Client: A tyrosine sits in a strand at this site on my target, an AAA+ ATPase domain-containing protein, with helices and loops around it. The target sequence is: MTSKRVGVRSLREELPEVLREVSETGQPVTVTRHGQPMATIVPGVPAPLSARPRIIALTSLKGGVGKTTLTMHLAAAIAQTGEAVVVLDADEEVSALRWQQHAQAEGVTLPFRVQAADRNSLMRQARQLAQAGQTVVIDTPPNNREVLKSAATVADVVLVPVLPTGMDIDRLATTLELLADLEAALPRFNYAIVLNRFDARKGMAHEANAALNSHPRLETVVRSLSAYEKVFGGSPTELAQFREIWEEILGAMGGPA

My starting nanobody, numbered sequentially along the chain, is: QVQLQESGGGLVQPGGSLRLSCAASGDTFRIYAMGWYRQAPGHQRELVAVKNNDGDTKYTESVKGRFTISRDNARKMVYLQMNSLKPEDTAVYYCNADVRNSPSGRGISYNYWGQGTQVTVSS

Backbone model:
Amino acid sequence: MTSKRVGVRSLREELPEVLREVSETGQPVTVTRHGQPMATIVPGVPAPLSARPRIIALTSLKGGVGKTTLTMHLAAAIAQTGEAVVVLDADEEVSALRWQQHAQAEGVTLPFRVQAADRNSLMRQARQLAQAGQTVVIDTPPNNREVLKSAATVADVVLVPVLPTGMDIDRLATTLELLADLEAALPRFNYAIVLNRFDARKGMAHEANAALNSHPRLETVVRSLSAYEKVFGGSPTELAQFREIWEEILGAMGGPA
Amino acid sequence: QVQLQESGGGLVQPGGSLRLSCAASGDTFRIYAMGWYRQAPGHQRELVAVKNNDGDTKYTESVKGRFTISRDNARKMVYLQMNSLKPEDTAVYYCNADVRNSPSGRGISYNYWGQGTQVTVSS
């Protein structure tokens, strides 16, 4: 393998072009003096793959997996770090919007706002909010392939909640097939499975947890807590597991310095 | 980032054999799995074969017994030996790397793709 070479005297006049070429191609350039190597210009150390993910989508393969509860708690945990957060409610039942409306009626202030989205505007809305400095958490409908694809196309990471009670060979195979179809259609698809409603007292929950270790998944699980059942229309307060989820996402994507 | 470069595609008669190669470069220490997908005209890209760091393999049903995936982890290479080729195997074949924040297979999956190499099986 032969690296490109440039003399020290020539480098002074050629430096902008040399730096551009190294940056764009990734090929090192050896600097020589009197034919002897002195130094090598290498591409700058890339910033972590993403300095901070801006768009997170929660998608479900079926209803009833607790996606809206996860969405609202994740948004609250992100907001706790001082980030401006918007939840985009693309769910047909508008559950996140109803949560916000109920909170407002009870005088409860959420640490983020919820905004409606539809399939025709979802990607544009998410991009515009992210460009404006917002962190966007998208709540998608179950079983709507067009919205799921739109969210997956725009998201920096897609979280896929699953329940330990829904794990069997046929259902697992169906879940994996759908994720593979998304991977095939979306070359930049980044995802992780999140185990929800984990109850350590149940043997089948441990079996489901172990089965997921061979698949892309977060190490953080969301435990089954009664506080999650009672919180609709209130401010999410049981945030410890969701701070862990956010920290795990940041670490996977390079995280803040 | 991970860059992938395929080679070894071409034209072959039915019943023939080809061996595809893919070299990974860049930030390759976080690669959890490497594999091959294919896309025929008018079809979605589909999995052909994948092999993870633990040596576990998965094949789509239509290629079992005919195709063999292998990896050279030291050289960051993945290979697909394709025997008993059929016209139905005609497609663009893509190398894939599944990058995770841990080589043990946990964490968020980031998928990287090669440019593709054409395999054509015709009589």
């Amino acid at each position: 393998m032969t690296s490109k070479r440039v003399g020290v005297r020539s480098l002074r006049e050629e430096l902008p072009e040399v730096l551009r070429e190294v940056s764009e191609t990734g090929q090192p350039v050896t600097v020589t003096r009197h034919g002897q190597p002195m130094a090598t210009i290498v591409p700058g150390v890339p910033a972590p793959l993403s300095a901070r993910p801006r768009i997170i989508a929660l998608t479900s393969l079926k209803g009833g997996v607790g996606k809206t509860t996860l969405t609202m708690h994740l948004a609250a945990a992100i907001a706790q770090t001082g980030e401006a957060v918007v939840v985009l409610d693309a769910d047909e039942e508008v559950s996140a919007l109803r949560w916000q409306q109920h909170a407002q009626a009870e005088g409860v202030t959420l640490p983020f706002r919820v905004q409606a989205a539809d399939r025709n505007s979802l990607m544009r809305q998410a991009r515009q909010l992210a460009q404006a400095g917002q962190t966007v958490v998208i709540d998608t409908p179950p079983n709507n392939r067009e919205v799921l694809k739109s969210a997956a196309t725009v998201a920096d990471v897609v979280l896929v909640p699953v329940l330990p009670t829904g794990m069997d060979i046929d259902r697992l195979a169906t879940t994996l097939e759908l994720l593979a179809d998304l991977e095939a259609a979306l070359p930049r698809f980044n995802y992780a499975i999140v185990l929800n409603r984990f109850d350590a007292r149940k043997g089948m929950a441990h079996e489901a947890n172990a089965a997921l270790n061979s698949h892309p998944r977060l190490e953080t699980v969301v435990r089954s807590l009664s506080a999650y059942e009672k919180v609709f229309g209130g401010s999410p307060t049981e945030l410890a597991q969701f701070r862990e989820i956010w920290e795990e996402i940041l670490g996977a994507m390079g995280g803040p310095a | 980032q991970v860059q992938l470069q395929e080679s070894g595609g071409g034209l072959v008669q039915p019943g023939g054999s080809l061996r595809l190669s893919c070299a990974a470069s860049g930030d390759t220490f976080r690669i959890y799995a490497m594999g091959w997908y294919r896309q025929a005209p008018g079809h979605q890209r589909e999995l052909v074969a994948v092999k993870n760091n633990d040596g576990d393999t998965k094949y789509t049903e239509s290629v079992k017994g005919r195709f063999t995936i292998s990896r050279d982890n030291a050289r960051k290479m993945v290979y697909l030996q394709m025997n008993s080729l059929k016209p139905e195997d005609t497609a663009v074949y893509y190398c894939n790397a599944d990058v995770r924040n841990s080589p043990s297979g946990r964490g968020i999956s980031y998928n990287y793709w090669g440019q593709g190499t054409q395999v054509t099986v015709s009589s």

How does it meet the site?

Consultant: Mostly through CDR3. The binder's S109 forms a backbone hydrogen bond with that tyrosine, the target's Y191, and G107 does the same with the target's R217. Among the framework residues, R45 rests on the target's A184 and W113 on its P187. Every structure and outcome here is a computer prediction, with no laboratory measurement behind it.

Client: The first trial is R106G. This CDR3 arginine forms a salt bridge with the target's E219, hydrogen-bonds to N213 and lies against the like-charged R217. Explain what the mutation does to binding.

Consultant: It impairs predicted binding, and the variant has no reliable pose. Glycine removes the side chain and loosens the backbone, either of which could unsettle the loop. The starting design remains the current lead.

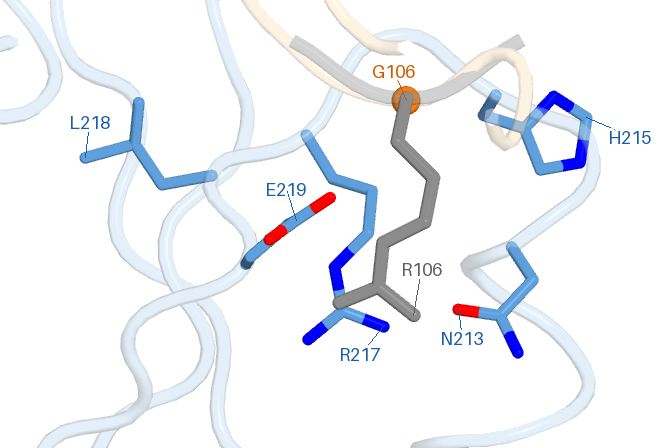
R106G laid onto the earlier pose near target N213, R217 and E219, with the old side chain gray, the new one orange and target residues blue. These views use one predicted model apiece and draw its polar contacts as dashes; the description keeps to bonds found in a majority of the models.

Client: I108 in CDR3 nestles among the target's V157, N190, Y191, A192, L218, I249 and A252. Is binding impaired by I108V?

Consultant: Not at all; it's predicted to be enhanced, and this becomes the current lead. Valine keeps every neighbour except L218. This largely hydrophobic pocket apparently accepts a shorter branched side chain, though the contacts don't explain the gain.

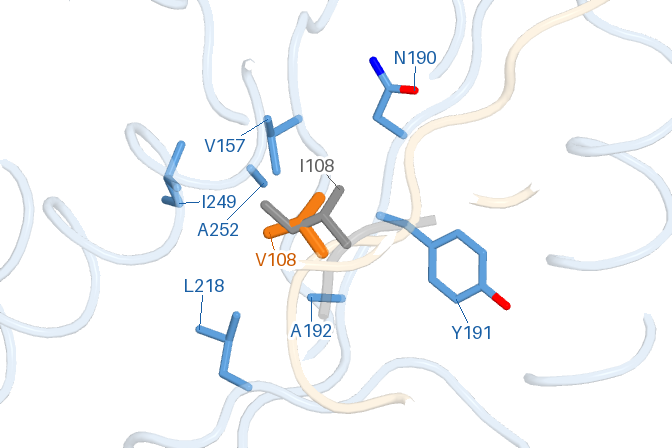
I108V among target V157, Y191, L218 and I249.

Client: Now V108I together with Y110F. The valine occupies that pocket, while Y110, also in CDR3, touches the target's V157, N190, A252 and M253. Characterise the outcome.

Consultant: Improved predicted binding, so both are carried forward. Isoleucine regains L218 and gives up A252, F110 keeps N190, A252 and M253, and the binder's N101 loses a hydrogen bond to the target's E248 backbone. This design differs from the start only by Y110F and outranks it, so that mutation helps, perhaps because a plain ring suits the nonpolar alanine and methionine. Whether restoring isoleucine helps too is unresolved.

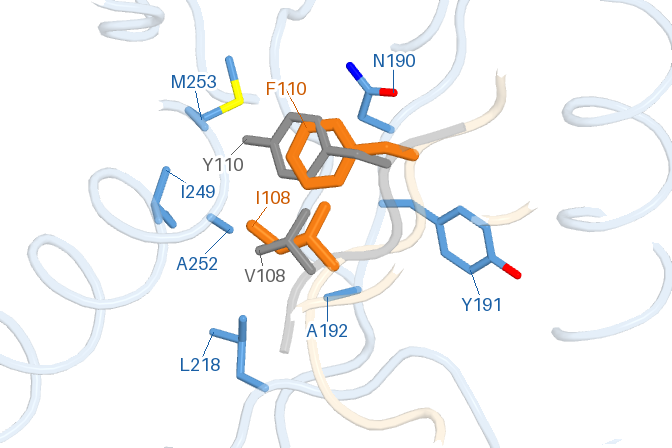
V108I and Y110F beside target N190, L218, A252 and M253.

Client: N53 in CDR2 has no steady contact with the target. Does N53I favour binding or disfavour it?

Consultant: Neither, the prediction suggests. Isoleucine finds no lasting partner either, presumably leaving its hydrophobic surface nothing to contribute. The binder's I108 picks up the target's A252, but the current lead stays.

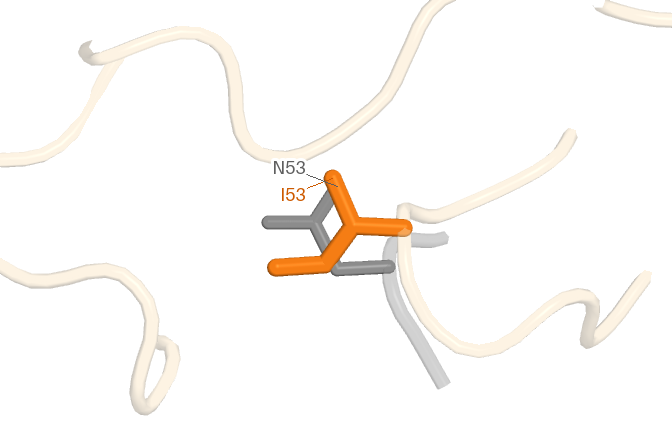
N53I, with no target residue close enough to draw.

Client: R100 in CDR3 hydrogen-bonds to the backbone of the target's S214 and leans on P216. What does R100Y do to binding?

Consultant: It severely impairs predicted binding. Tyrosine holds neither contact, and the binder's R30 and R45 lose hydrogen bonds to the target backbone at A252, A184 and L186. New contacts from the binder's S104 to E219 and I108 to A252 don't compensate. Arginine's long, flexible donor probably reaches the S214 carbonyl in a way a rigid ring cannot.

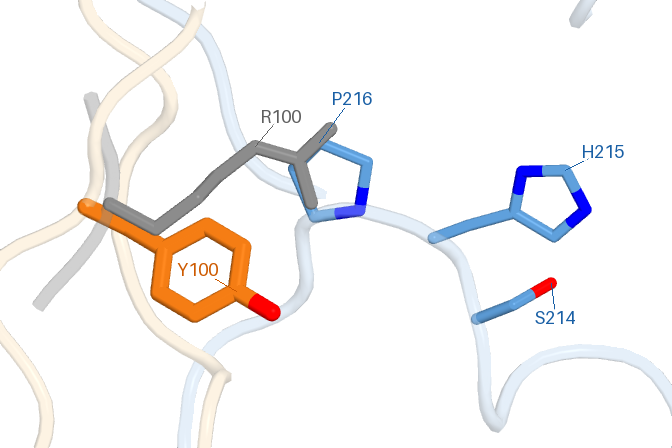
R100Y beside target S214, H215 and P216.

Client: Back to R106, with its salt bridge to the target's E219 and hydrogen bond to N213. Is binding impaired by R106Y?

Consultant: Yes, it's predicted to be impaired, so arginine stays. Tyrosine still lies against R217 and E219, and even hydrogen-bonds to R217, but the salt bridge and the N213 bond are gone. Those seem to be worth more than relief from having two positive charges close together.

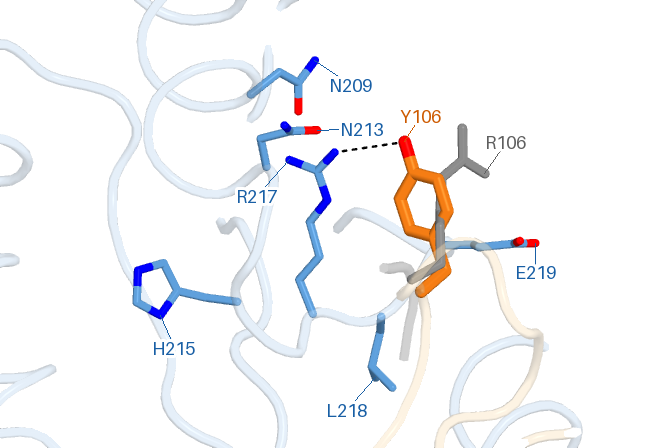
R106Y near target N213, R217 and E219.

Client: D27 sits in CDR1 without any persistent target contact. How would you characterise D27F?

Consultant: Greatly impaired binding in the prediction, with no trustworthy pose. The contacts don't explain it. An aromatic ring might disturb the shape of CDR1, but that is conjecture. The current lead keeps its aspartate.

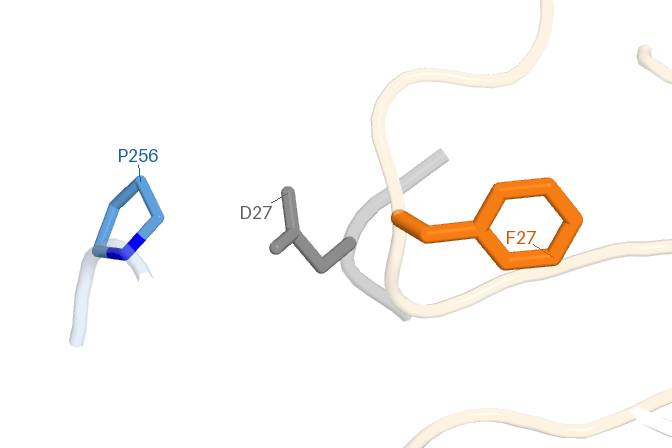
D27F laid onto the earlier design's pose near target P256.

Client: R106G comes up again, now in the design carrying F110, where the arginine still engages the target's N213, R217 and E219. Does it favour binding or disfavour it?

Consultant: It disfavours predicted binding and is dropped. This time there is a pose to read: glycine only grazes N213, H215 and R217, and has no contact with E219. That supports the idea that the arginine side chain itself helps secure the loop.

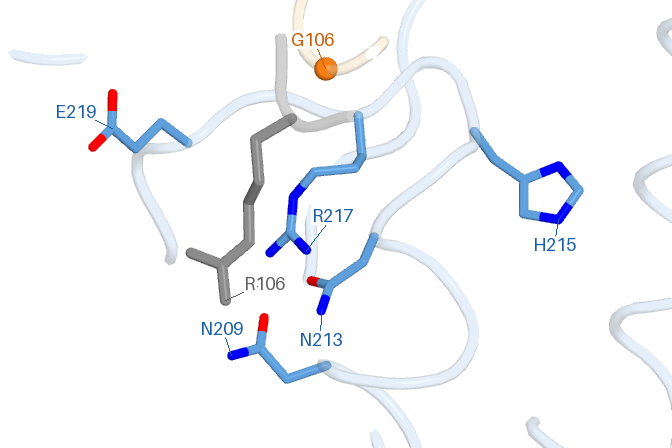
R106G beside target N213, H215, R217 and E219.

Client: I108 currently touches the target's V157, N190, Y191, A192, L218 and I249. Explain the effect of I108L.

Consultant: It weakens modelled binding, so isoleucine remains. Leucine gains A252 but loses N190 and L218. Valine also lacked L218 and did well, so that loss alone is a poor explanation. Valine and isoleucine both branch right next to the backbone and both touch N190, which suggests that shape matters here as well as hydrophobicity.

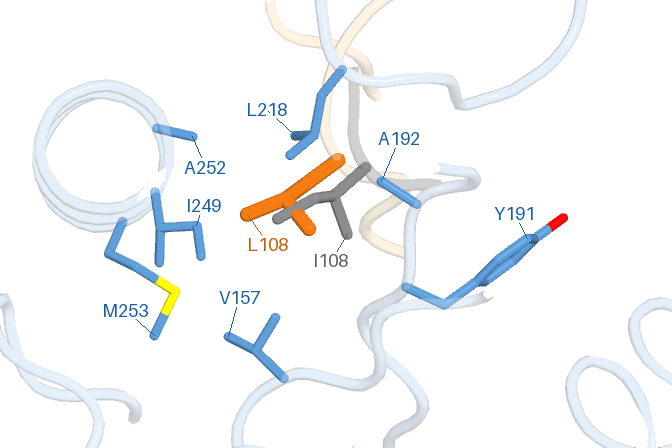
I108L among target V157, Y191, L218, I249 and A252.

Client: N101 in CDR3 only brushes the target's helical residues E248 and A252. Is binding impaired by N101S?

Consultant: No, the prediction is that it's enhanced, and this is now the current lead. Serine settles against A252, and the binder's S102 and S104 both gain hydrogen bonds to the target's E219, although R30 loses its bond to the A252 backbone. The smaller side chain may let the loop seat itself with those hydroxyls facing the glutamate.

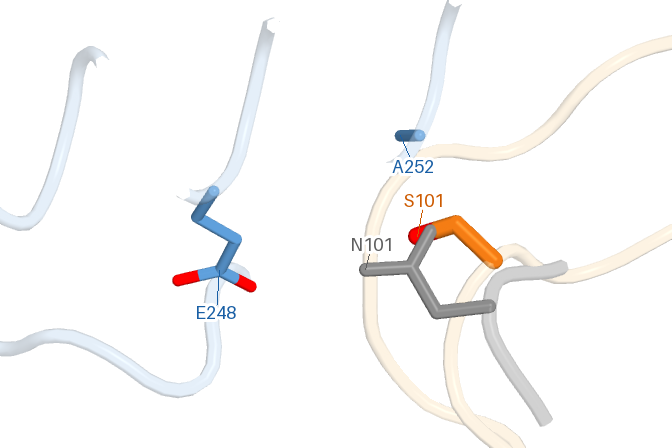
N101S beside target E248 and A252.

Client: In that design, I108 is surrounded by the target's V157, N190, Y191, L218 and I249. Characterise the outcome of I108D.

Consultant: Sharply impaired predicted binding, and the complex can't be placed with confidence. Aspartate would put a charge among mostly nonpolar side chains, probably shedding water with no partner to repay the cost. Isoleucine is retained.

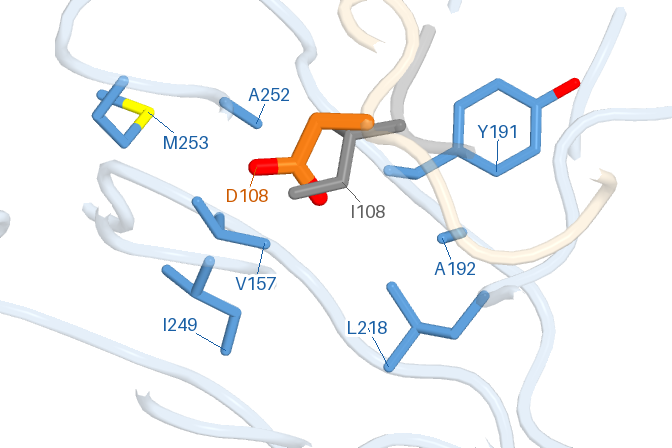
I108D laid onto the earlier design's pose among target V157, Y191, L218 and I249.

Client: Next, R100E with I108F. R100 holds the target's S214 backbone and P216, and I108 fills the pocket. Does the pair favour binding or disfavour it?

Consultant: It strongly disfavours it in the prediction, leaving no dependable pose, and neither mutation is kept. Glutamate cannot donate a hydrogen bond to a backbone carbonyl, and phenylalanine may be too bulky for the pocket. Either or both could be responsible.

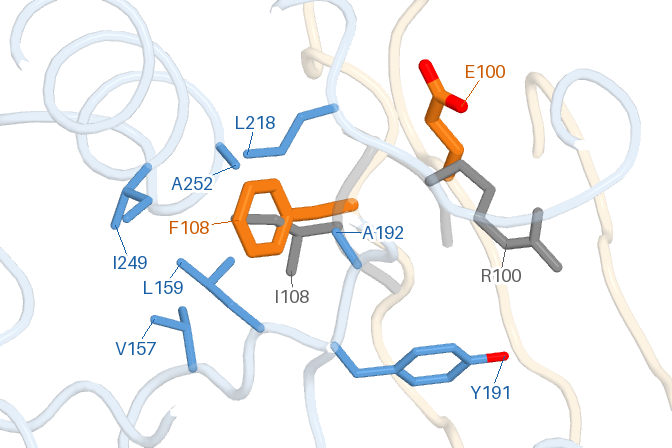
R100E and I108F, with target V157, Y191, L218 and I249 drawn.

Client: S101 rests on the target's A252, and G107 pairs backbone to backbone with its R217. What do S101T and G107T together do to binding?

Consultant: They impair predicted binding badly, with no credible pose, so the current lead stands. Threonine at 107 may resist a backbone conformation that glycine adopts easily, and at 101 its extra methyl may crowd the helix. This trial can't separate the two effects.

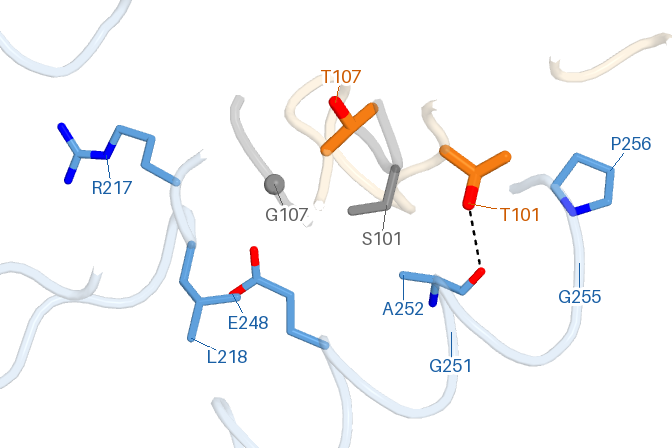
S101T and G107T near target R217, L218, E248 and A252.

Client: G105 in CDR3 makes only glancing contact with the target's S214 and H215, while R106 touches N213 and R217 and forms its salt bridge to E219. Is binding impaired by G105S with R106N?

Consultant: Yes, heavily, according to the prediction. S105 has no steady contact, and N106 bonds to the N213 backbone but loses the salt bridge. The binder's R45 and R100 lose their hydrogen bonds to the target backbone, and S102 no longer packs against E219, though W113 gains a hold on P187. Losing arginine fits the earlier results, but the serine may share the blame. Both are discarded.

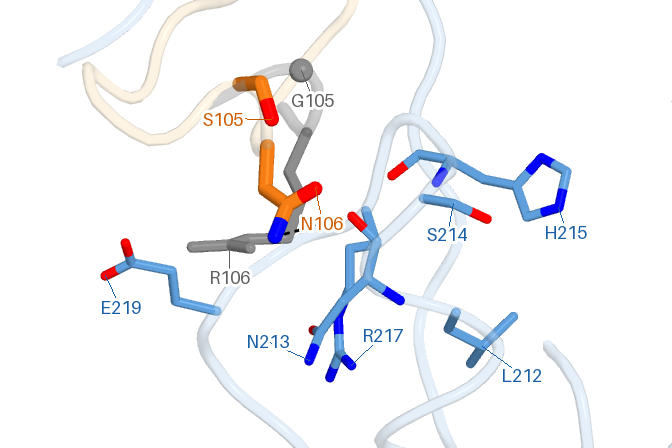
G105S and R106N near target N213, S214, H215, R217 and E219.

Client: N52 in CDR2 has no regular partner on the target. Characterise the outcome of N52D.

Consultant: Essentially unchanged predicted binding. Aspartate makes no stable contact either, so the added charge is probably too far from the target to matter. The current lead keeps asparagine.

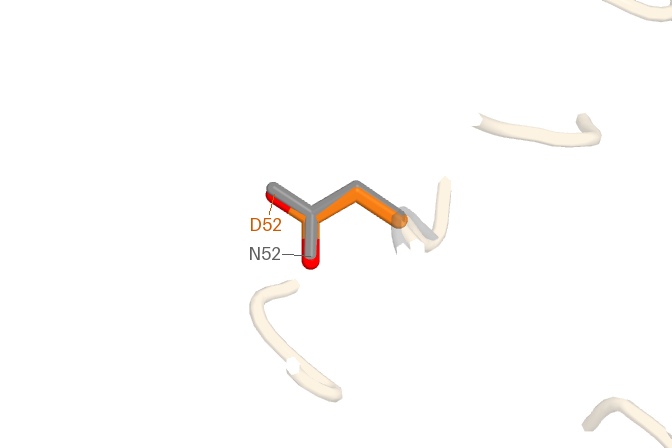
N52D with the old binder laid onto the new pose and no target residue close enough to draw.

Client: D56, also in CDR2, likewise lacks a lasting target contact. Does D56N favour binding or disfavour it?

Consultant: Neither, it seems from the prediction, and it isn't adopted. Asparagine also stays clear of the target, consistent with this part of CDR2 lying outside the interface.

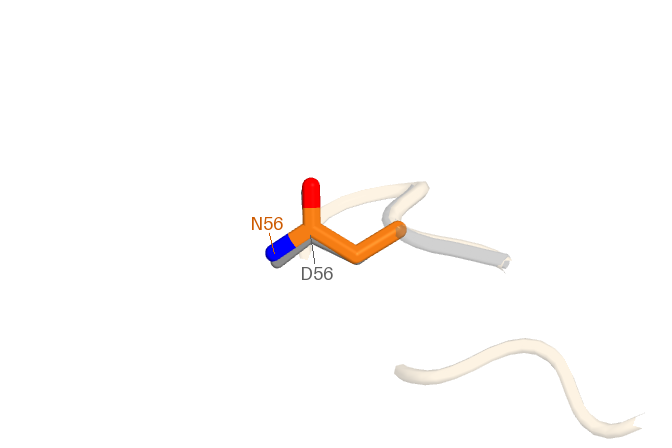
D56N with the old binder laid onto the new pose and no target residue close enough to draw.

Client: Which design comes out best overall?

Consultant: The one carrying N101S and Y110F, with isoleucine back at 108. Its modelled interface is confident, and it is predicted to bind far better than the start. Its sequence is: QVQLQESGGGLVQPGGSLRLSCAASGDTFRIYAMGWYRQAPGHQRELVAVKNNDGDTKYTESVKGRFTISRDNARKMVYLQMNSLKPEDTAVYYCNADVRSSPSGRGISFNYWGQGTQVTVSS

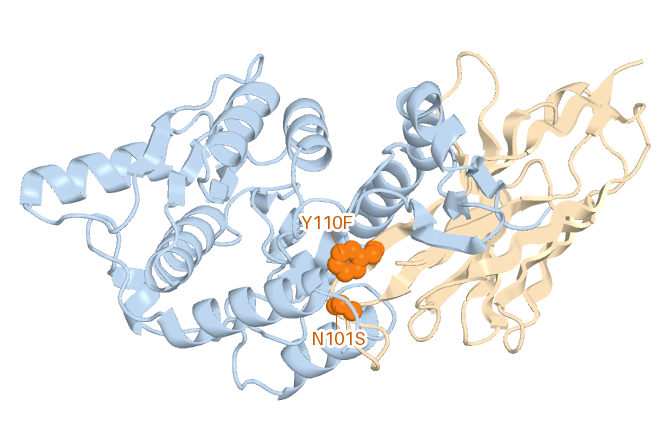
The whole final complex, with the target pale blue, the binder pale orange and the side chains that differ from the start as orange spheres.

Client: So what does this target want from a binder?

Consultant: The predictions favour a CDR3 that pairs its backbone with the target's Y191 and R217, through S109 and G107. Between them, position 108 should offer isoleucine or valine to the pocket around the target's V157 and I249, and position 110 does better with phenylalanine than tyrosine against A252 and M253.

Around that core, they favour arginine at 100 for the target's S214 backbone and at 106 for its E219. A small serine at 101 suits A252 and comes with hydrogen bonds from S102 and S104 to the same glutamate. The binder's N111 and R45 add bonds to the target's E183 and A184 backbone.

They argue against aspartate or leucine at 108, replacing either CDR3 arginine, and phenylalanine at 27, despite that position's lack of contacts. The glycines at 105 and 107 are safest left alone, though each changes only in a paired trial. The CDR2 mutations tried offer no predicted gain.